# Designing a minibinder against an HTH marR-type domain-containing protein

The target is an HTH marR-type domain-containing protein.

Target sequence: MPSWTFITNHGAVLTLIAEREQVTAREIADNLNITERSVHRIITDLENEGYIERRREGRVNFYTVDHDLPLRKGVVRDTVVGDLLTTLLQGRDNK

Starting binder sequence: SNEEKEYENLFKRLEKSFKRIIKRNLKRYGLEEVSDKKIERIANRFLDTQKKKYPNLPSLYEVLIIFDEFLDFLEEEIEKLKKEKNQ

Co-folded model of the target and the binder:
């Protein structure tokens, strides 16, 4: 049985990227208590699959997220990134 | 407490999201006749199991796990509903 930890970290990194306009790998690693190497690997995975697009200006990374890509292939493929992000991020900016 | 309010708000957001997701996926399979009330019952049946597992505010990682387990649950529910339609 595949470990859910793999998908959980990708979802967590994606969520932090979607939340912030710009963010460093170190900031992500510190927030999630994982290594920077792991963050770089996850970002590469997300970029290769089209979930994020990275633009670098000097030492700063800017990300855009494709909210329309499915979270899972197969029977429930009409469940998209935006569904997850709306659930996780809605209400955090409400005071 | 504030954590109790956050818990209730989180599960309200999960319910809203899961109902929307169920409806969208049912439409793909021609199951649009399933009422909004039945969709709500399906979503809450899953969420009731999750509230037992997570009596306190779930972490980010735990919410991601809830979402993934929901997708497994929904796959099974779609198969059940297809069988009911064909009988």
């Amino acid at each position: 049985m595949p470990s859910w930890t793999f998908i959980t970290n990708h979802g967590a990194v994606l969520t932090l990227i979607a939340e912030r306009e710009q963010v460093t790998a170190r900031e992500i690693a510190d927030n999630l208590n994982i290594t920077e190497r792991s963050v770089h690997r996850i970002i590469t995975d997300l970029e290769n699959e089209g979930y994020i697009e990275r633009r670098r200006e000097g030492r700063v990374n800017f990300y855009t997220v494709d909210h329309d890509l499915p979270l899972r292939k197969g029977v429930v493929r009409d469940t998209v990134v935006g569904d997850l992000l709306t659930t996780l991020l809605q209400g955090r900016d409400n005071k | 407490s504030n954590e109790e309010k956050e818990y209730e708000n989180l599960f309200k957001r999960l319910e809203k999201s899961f109902k929307r997701i169920i409806k969208r996926n049912l439409k793909r399979y021609g199951l649009e006749e399933v009422s909004d009330k039945k969709i709500e019952r399906i979503a809450n049946r899953f969420l009731d199991t999750q509230k037992k597992k997570y009596p306190n505010l779930p972490s980010l990682y735990e919410v991601l796990i809830i979402f993934d387990e929901f997708l497994d649950f929904l796959e099974e529910e779609i198969e059940k509903l297809k069988k009911e339609k064909n009988q």

All structures and binding effects described here are inferred by computation, not observed in experiments.

## Around target residues V75 to L88

What does N25H+V63Q do to the starting binder? In helix 1, N25 lies against target V76 and D78 and hydrogen-bonds to T79 and the D78 backbone. In helix 3, V63 touches target L88.

Prediction: Predicted affinity increases, and this variant becomes the parent sequence. H25 keeps the D78 backbone bond, adds one to the V76 backbone, and rests against T79 instead of bonding to it. Q63 still touches L88. Histidine may fit this target loop better, but either replacement could be responsible.

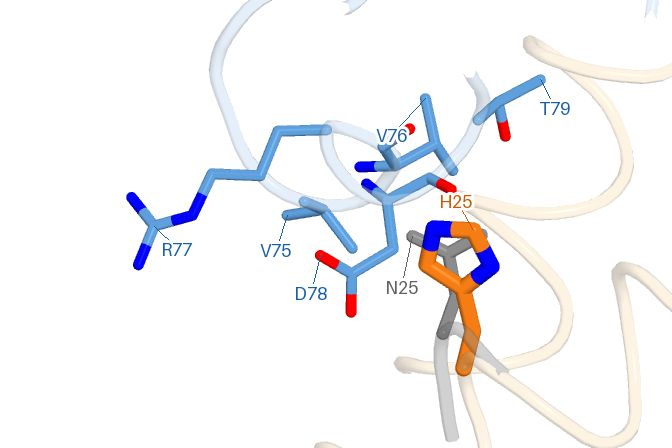
N25H is shown beside target V76, D78 and T79, with the old side chain gray, the new one orange and target residues blue. Each close-up shows one of several predicted models, with close polar atoms joined by dashes; some don't hold up in repeat predictions, and the text doesn't count them.

How does S17N+I21R fare? These helix 1 residues face a target helix, where S17 hydrogen-bonds to T87 and I21 leans on D83.

Prediction: The variant greatly underperforms the parent sequence in silico. The binder cannot be placed reliably on the target, so there are no new contacts to interpret. Larger side chains may crowd the helices, though neither replacement can be singled out.

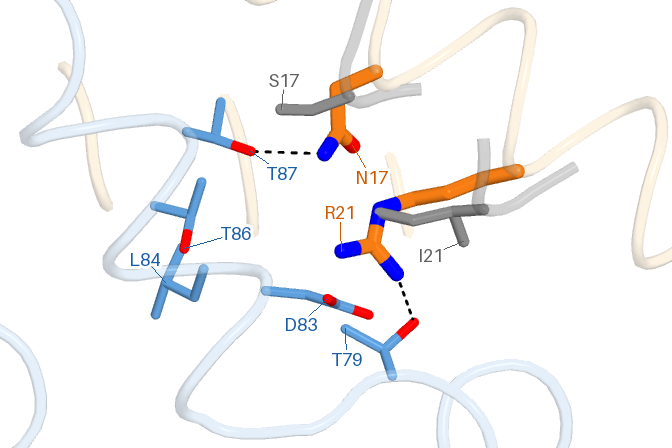
S17N+I21R is shown with target T79, D83 and T87.

What happens with Y29M? This helix 1 tyrosine touches target V75 and hydrogen-bonds to its backbone.

Prediction: Predicted affinity is essentially unchanged, and the parent sequence stays. Methionine keeps the V75 contact without the hydrogen bond, while binder L71 loses touch with target V76. Nonpolar contact with the valine may be most of what this position contributes.

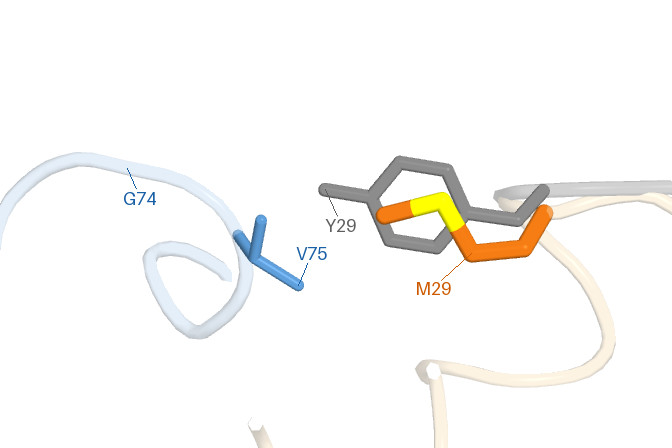
Y29M is shown with target G74 and V75.

What is the effect of L74W, at a helix 3 leucine that rests on target V76?

Prediction: Predicted affinity decreases sharply. Tryptophan only grazes V76, binder H25 loses its bond to the V76 backbone, and binder L14 and R24 no longer pack against target T87 and D78, respectively. The bulky ring probably cannot reproduce leucine's close fit against the loop.

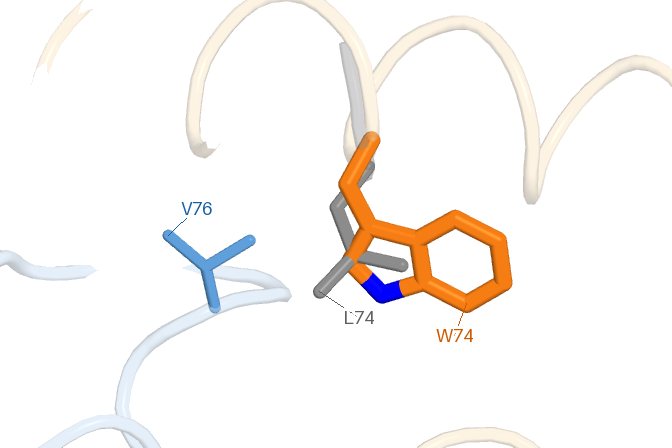
L74W is shown with target V76.

## The G11 and A12 patch, R72 and the nearby loop

Does L64I make a difference? In helix 3, L64 sits among target T8, G11, A12, L84 and L88.

Prediction: The variant roughly matches the parent sequence in silico and is not kept. Isoleucine touches only G11 and A12, and binder L71 loses its contact with target V76. An aliphatic side chain of this size seems sufficient even with a narrower reach.

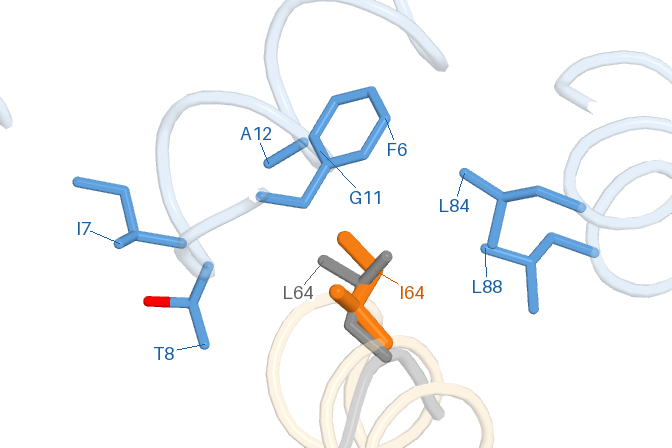
L64I is shown with target T8, G11, A12, L84 and L88.

What follows from D72W, where the helix 3 aspartate forms a salt bridge with target R72?

Prediction: Predicted affinity is much lower. Tryptophan lies against R72, but the salt bridge is gone. Contact with a neutral ring is apparently a poor substitute for pairing with the arginine's positive charge.

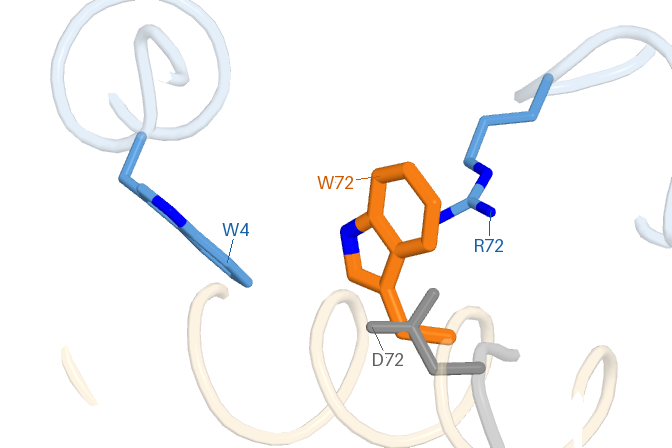
D72W is shown with target W4 and R72.

How does R20L+L64F compare? R20 in helix 1 forms a salt bridge with target D83, while L64 meets target T8, G11, A12, L84 and L88.

Prediction: This variant underperforms in silico. L20 makes no lasting target contact, and F64 exchanges T8 for T15. Binder L14 and L60 lose target T87 and A12, respectively, and binder L71 trades target V76 for the target's own L71. The missing salt bridge, the larger ring or both could be the cause.

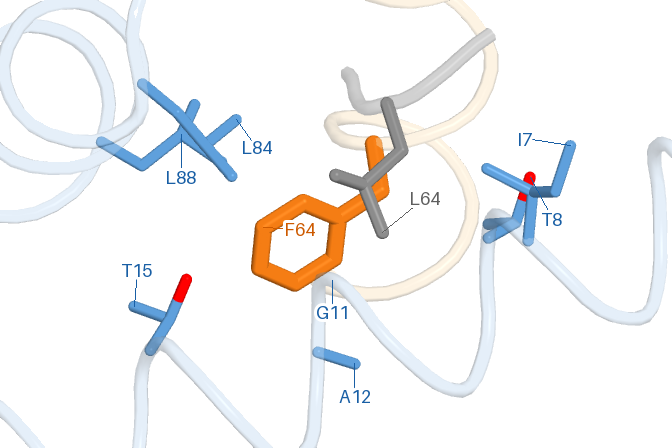
L64F is shown with target G11, A12, T15, L84 and L88.

What about H25F+F67M? H25 hydrogen-bonds to the target backbone at V76 and D78. In helix 3, F67 nestles among target L71, T79, D83, L84 and T87.

Prediction: Predicted affinity decreases greatly, and no trustworthy bound arrangement emerges. A phenylalanine side chain cannot form histidine's hydrogen bonds, and methionine lacks the broad ring of F67. Either loss might matter, and this variant does not separate them.

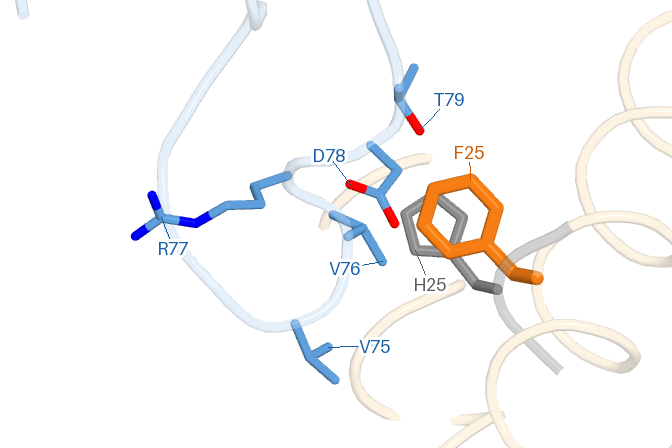
H25F is shown with target V76, D78 and T79.

## The start of helix 1 and the V76 to T79 loop

What does E6L do? This glutamate, early in the binder's helix 1, has no persistent contact with the target.

Prediction: Predicted affinity is higher, and E6L joins the parent sequence. Leucine makes no persistent contact either, so the contacts do not explain the gain. An effect on the binder's own helix or fold is possible.

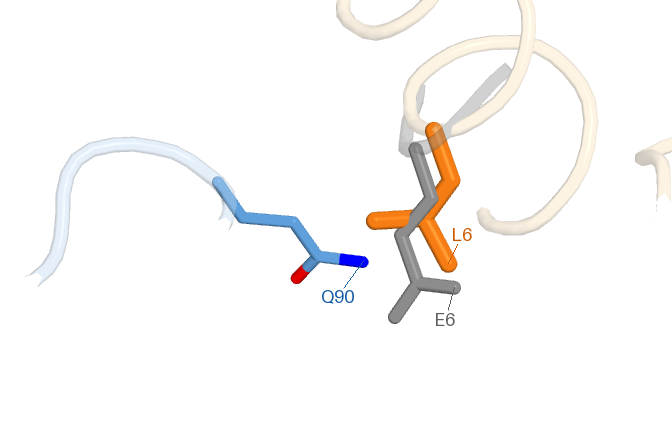
E6L is shown with target Q90.

How does the binder respond to L74N, which puts a small polar residue in place of the leucine against target V76?

Prediction: The variant underperforms by a wide margin in silico. N74 has no stable target contact. Binder H25 gains bonds to target D78 and T79, and binder R13 to the L88 backbone, but H25 loses its V76 backbone bond, as it does with L74W. Both results suggest that leucine's fit against V76 helps position the loop.

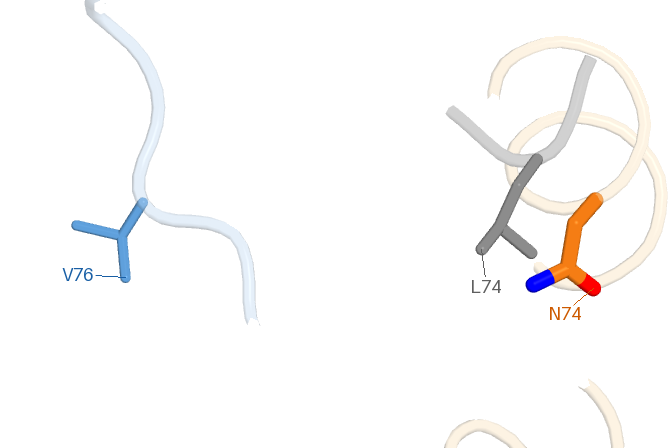
L74N is shown with target V76.

What comes of L71Q? The binder's L71, in helix 3, lies against target R72, V76 and T79.

Prediction: Predicted affinity is far lower. Glutamine still touches R72 and hydrogen-bonds to D78 and T79, but leaves V76. Binder R24 loses its hold on the D78 backbone, while H25, R28 and Y29 gain contacts with target R77. The new polar interactions probably cannot repay the loss of hydrophobic packing.

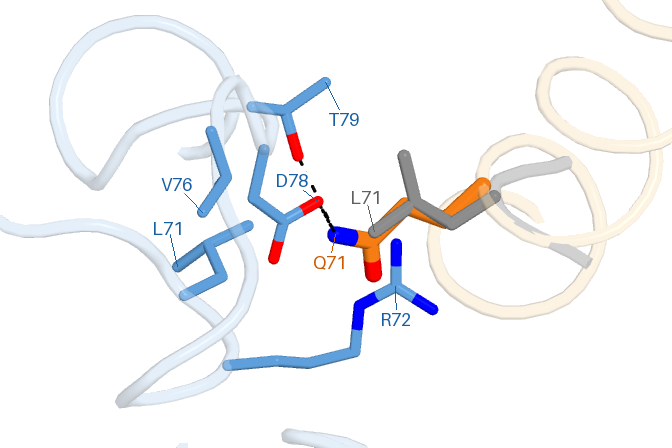
Binder L71Q is shown with target R72, V76, D78 and T79.

What is the result of H25N+I65E? It restores the original asparagine where H25 bonds to the backbone of target V76 and D78, and replaces a helix 3 isoleucine that only brushes target I7.

Prediction: Predicted affinity decreases. N25 hydrogen-bonds to T79 alone, and E65 finds no regular partner on the target. This fits a benefit from histidine's backbone bonds, although I65E may also contribute to the decline.

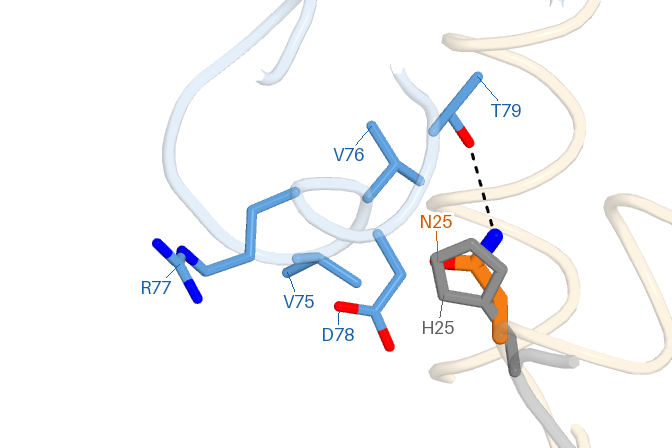
H25N is shown with target V76, D78 and T79.

## The target helices and the R72 to V76 stretch

How does L64A fare? In the current parent sequence, L64 touches target G11, A12, L84 and L88.

Prediction: Predicted affinity decreases steeply. Alanine makes only glancing contact with T8, A12 and L88, and binder L60 shifts from A12 to target T15, L16 and L88. A methyl group is probably too small to fill the space that leucine or isoleucine occupies.

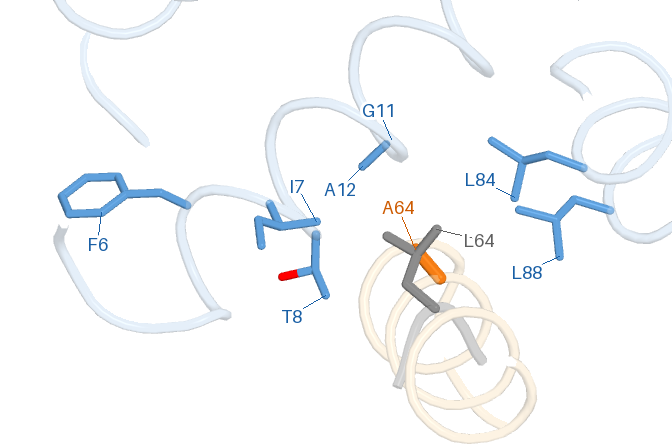
L64A is shown with target T8, G11, A12, L84 and L88.

What changes with L14F, at a helix 1 leucine that touches target T87?

Prediction: The variant outperforms the parent sequence in silico and takes its place. F14 touches the same threonine, so no new partner accounts for the gain. The leucine's contact disappears in several earlier variants, and the larger ring may hold it more securely.

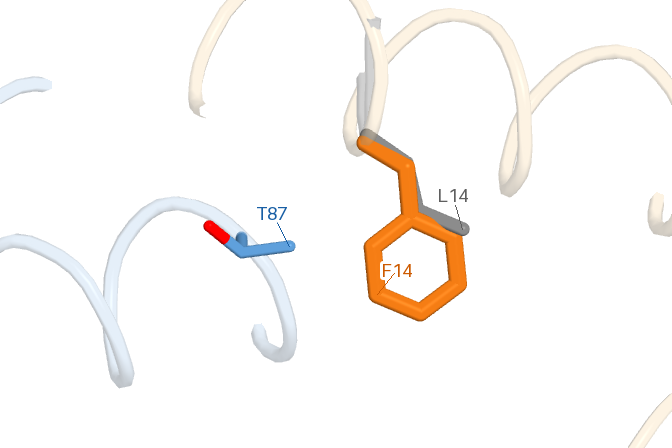
L14F is shown with target T87.

What happens when D68E+E75D changes the lengths of two acidic side chains in helix 3? D68 touches target I7 and engages R72 through a salt bridge and a backbone hydrogen bond. E75 rests on target V75.

Prediction: Predicted affinity is much lower. Both new residues keep the same interactions, leaving the drop unexplained by contacts. Side-chain length may affect the precise geometry at either position or both.

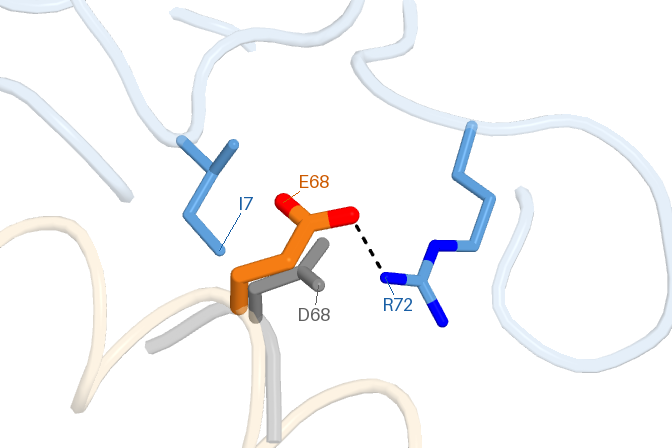
D68E is shown with target I7 and R72.

What does L64F do on its own? The leucine here still meets target G11, A12, L84 and L88.

Prediction: In silico, the variant underperforms severely. The ring keeps G11 and L84 but reaches target F6, I7 and T8 in place of A12 and L88. Binder L60 loses A12, and binder D68 loses I7. With R20 intact, the result suggests that phenylalanine itself fits poorly and displaces its neighbours.

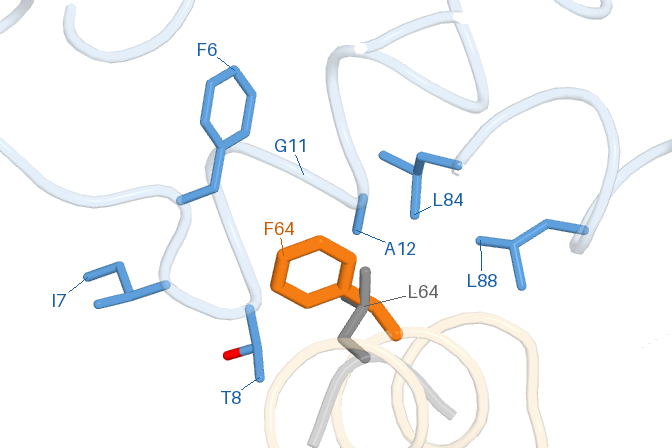
L64F is shown with target F6, I7, T8, G11 and L84.

How does L71T+E75T compare? In helix 3, binder L71 contacts target R72, V76 and T79, and E75 contacts target V75.

Prediction: Predicted affinity is far lower, so the parent sequence stands. T71 reaches only T79, and T75 has no lasting target contact. The salt bridge from binder R20 to target D83 also disappears, as does R24's bond to the D78 backbone. Threonine may be too short at either site, and the loss of V76 echoes L71Q.

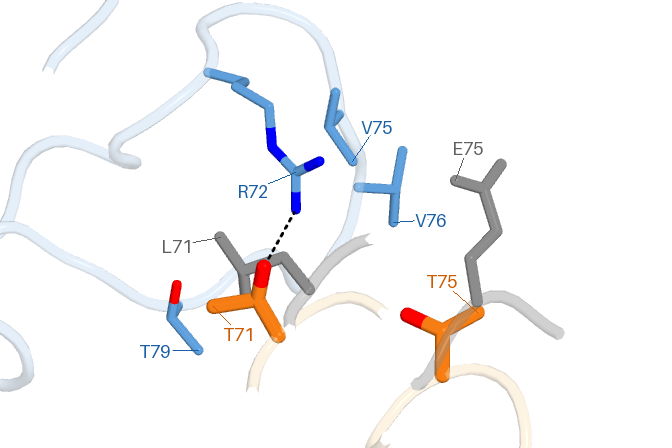
L71T+E75T is shown with target R72, V75, V76 and T79.

## The whole interface

The best design carries E6L+L14F+N25H+V63Q. Its predicted affinity is much higher than that of the starting binder, and its interface is modelled with confidence.

Final binder sequence: SNEEKLYENLFKRFEKSFKRIIKRHLKRYGLEEVSDKKIERIANRFLDTQKKKYPNLPSLYEQLIIFDEFLDFLEEEIEKLKKEKNQ

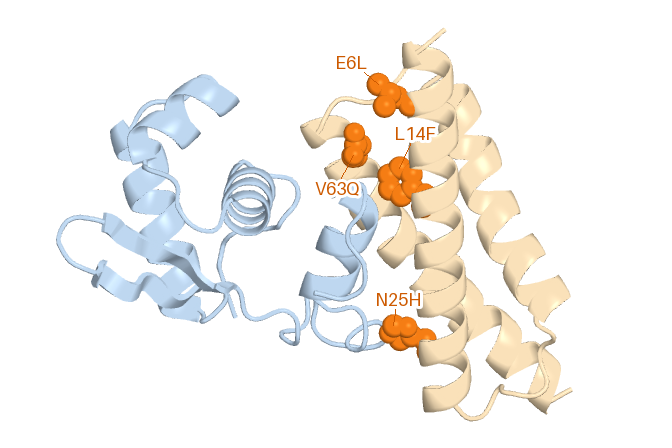
The final complex is shown with the target pale blue, the binder pale orange and the side chains that differ from the start as orange spheres.

The predictions favor a closely fitted hydrophobic face on binder helix 3. Position 64 suits a medium aliphatic residue, leucine or isoleucine, against target G11 and A12. Leucines at 71 and 74 cover target V76, and F67 lies against target L71, L84 and T87, although its contribution is not isolated. Beside this face, aspartates at 68 and 72 pair with target R72, with the clearer evidence at 72.

On helix 1, the predictions favor phenylalanine at 14 against target T87 and leucine at 6, which has no stable target contact. Histidine at 25 bonding to the target loop, S17 and I21 along the target helix, and R20 paired with target D83 are supported only by combined replacements, as is Q63 in helix 3. Position 29 accepts tyrosine or methionine against target V75.

The replacements to avoid, by these predictions, are alanine or phenylalanine at 64, glutamine and perhaps other polar residues at 71, tryptophan in place of the charge at 72, and tryptophan or asparagine at 74. New hydrogen bonds do not appear to compensate for lost hydrophobic contact with target V76.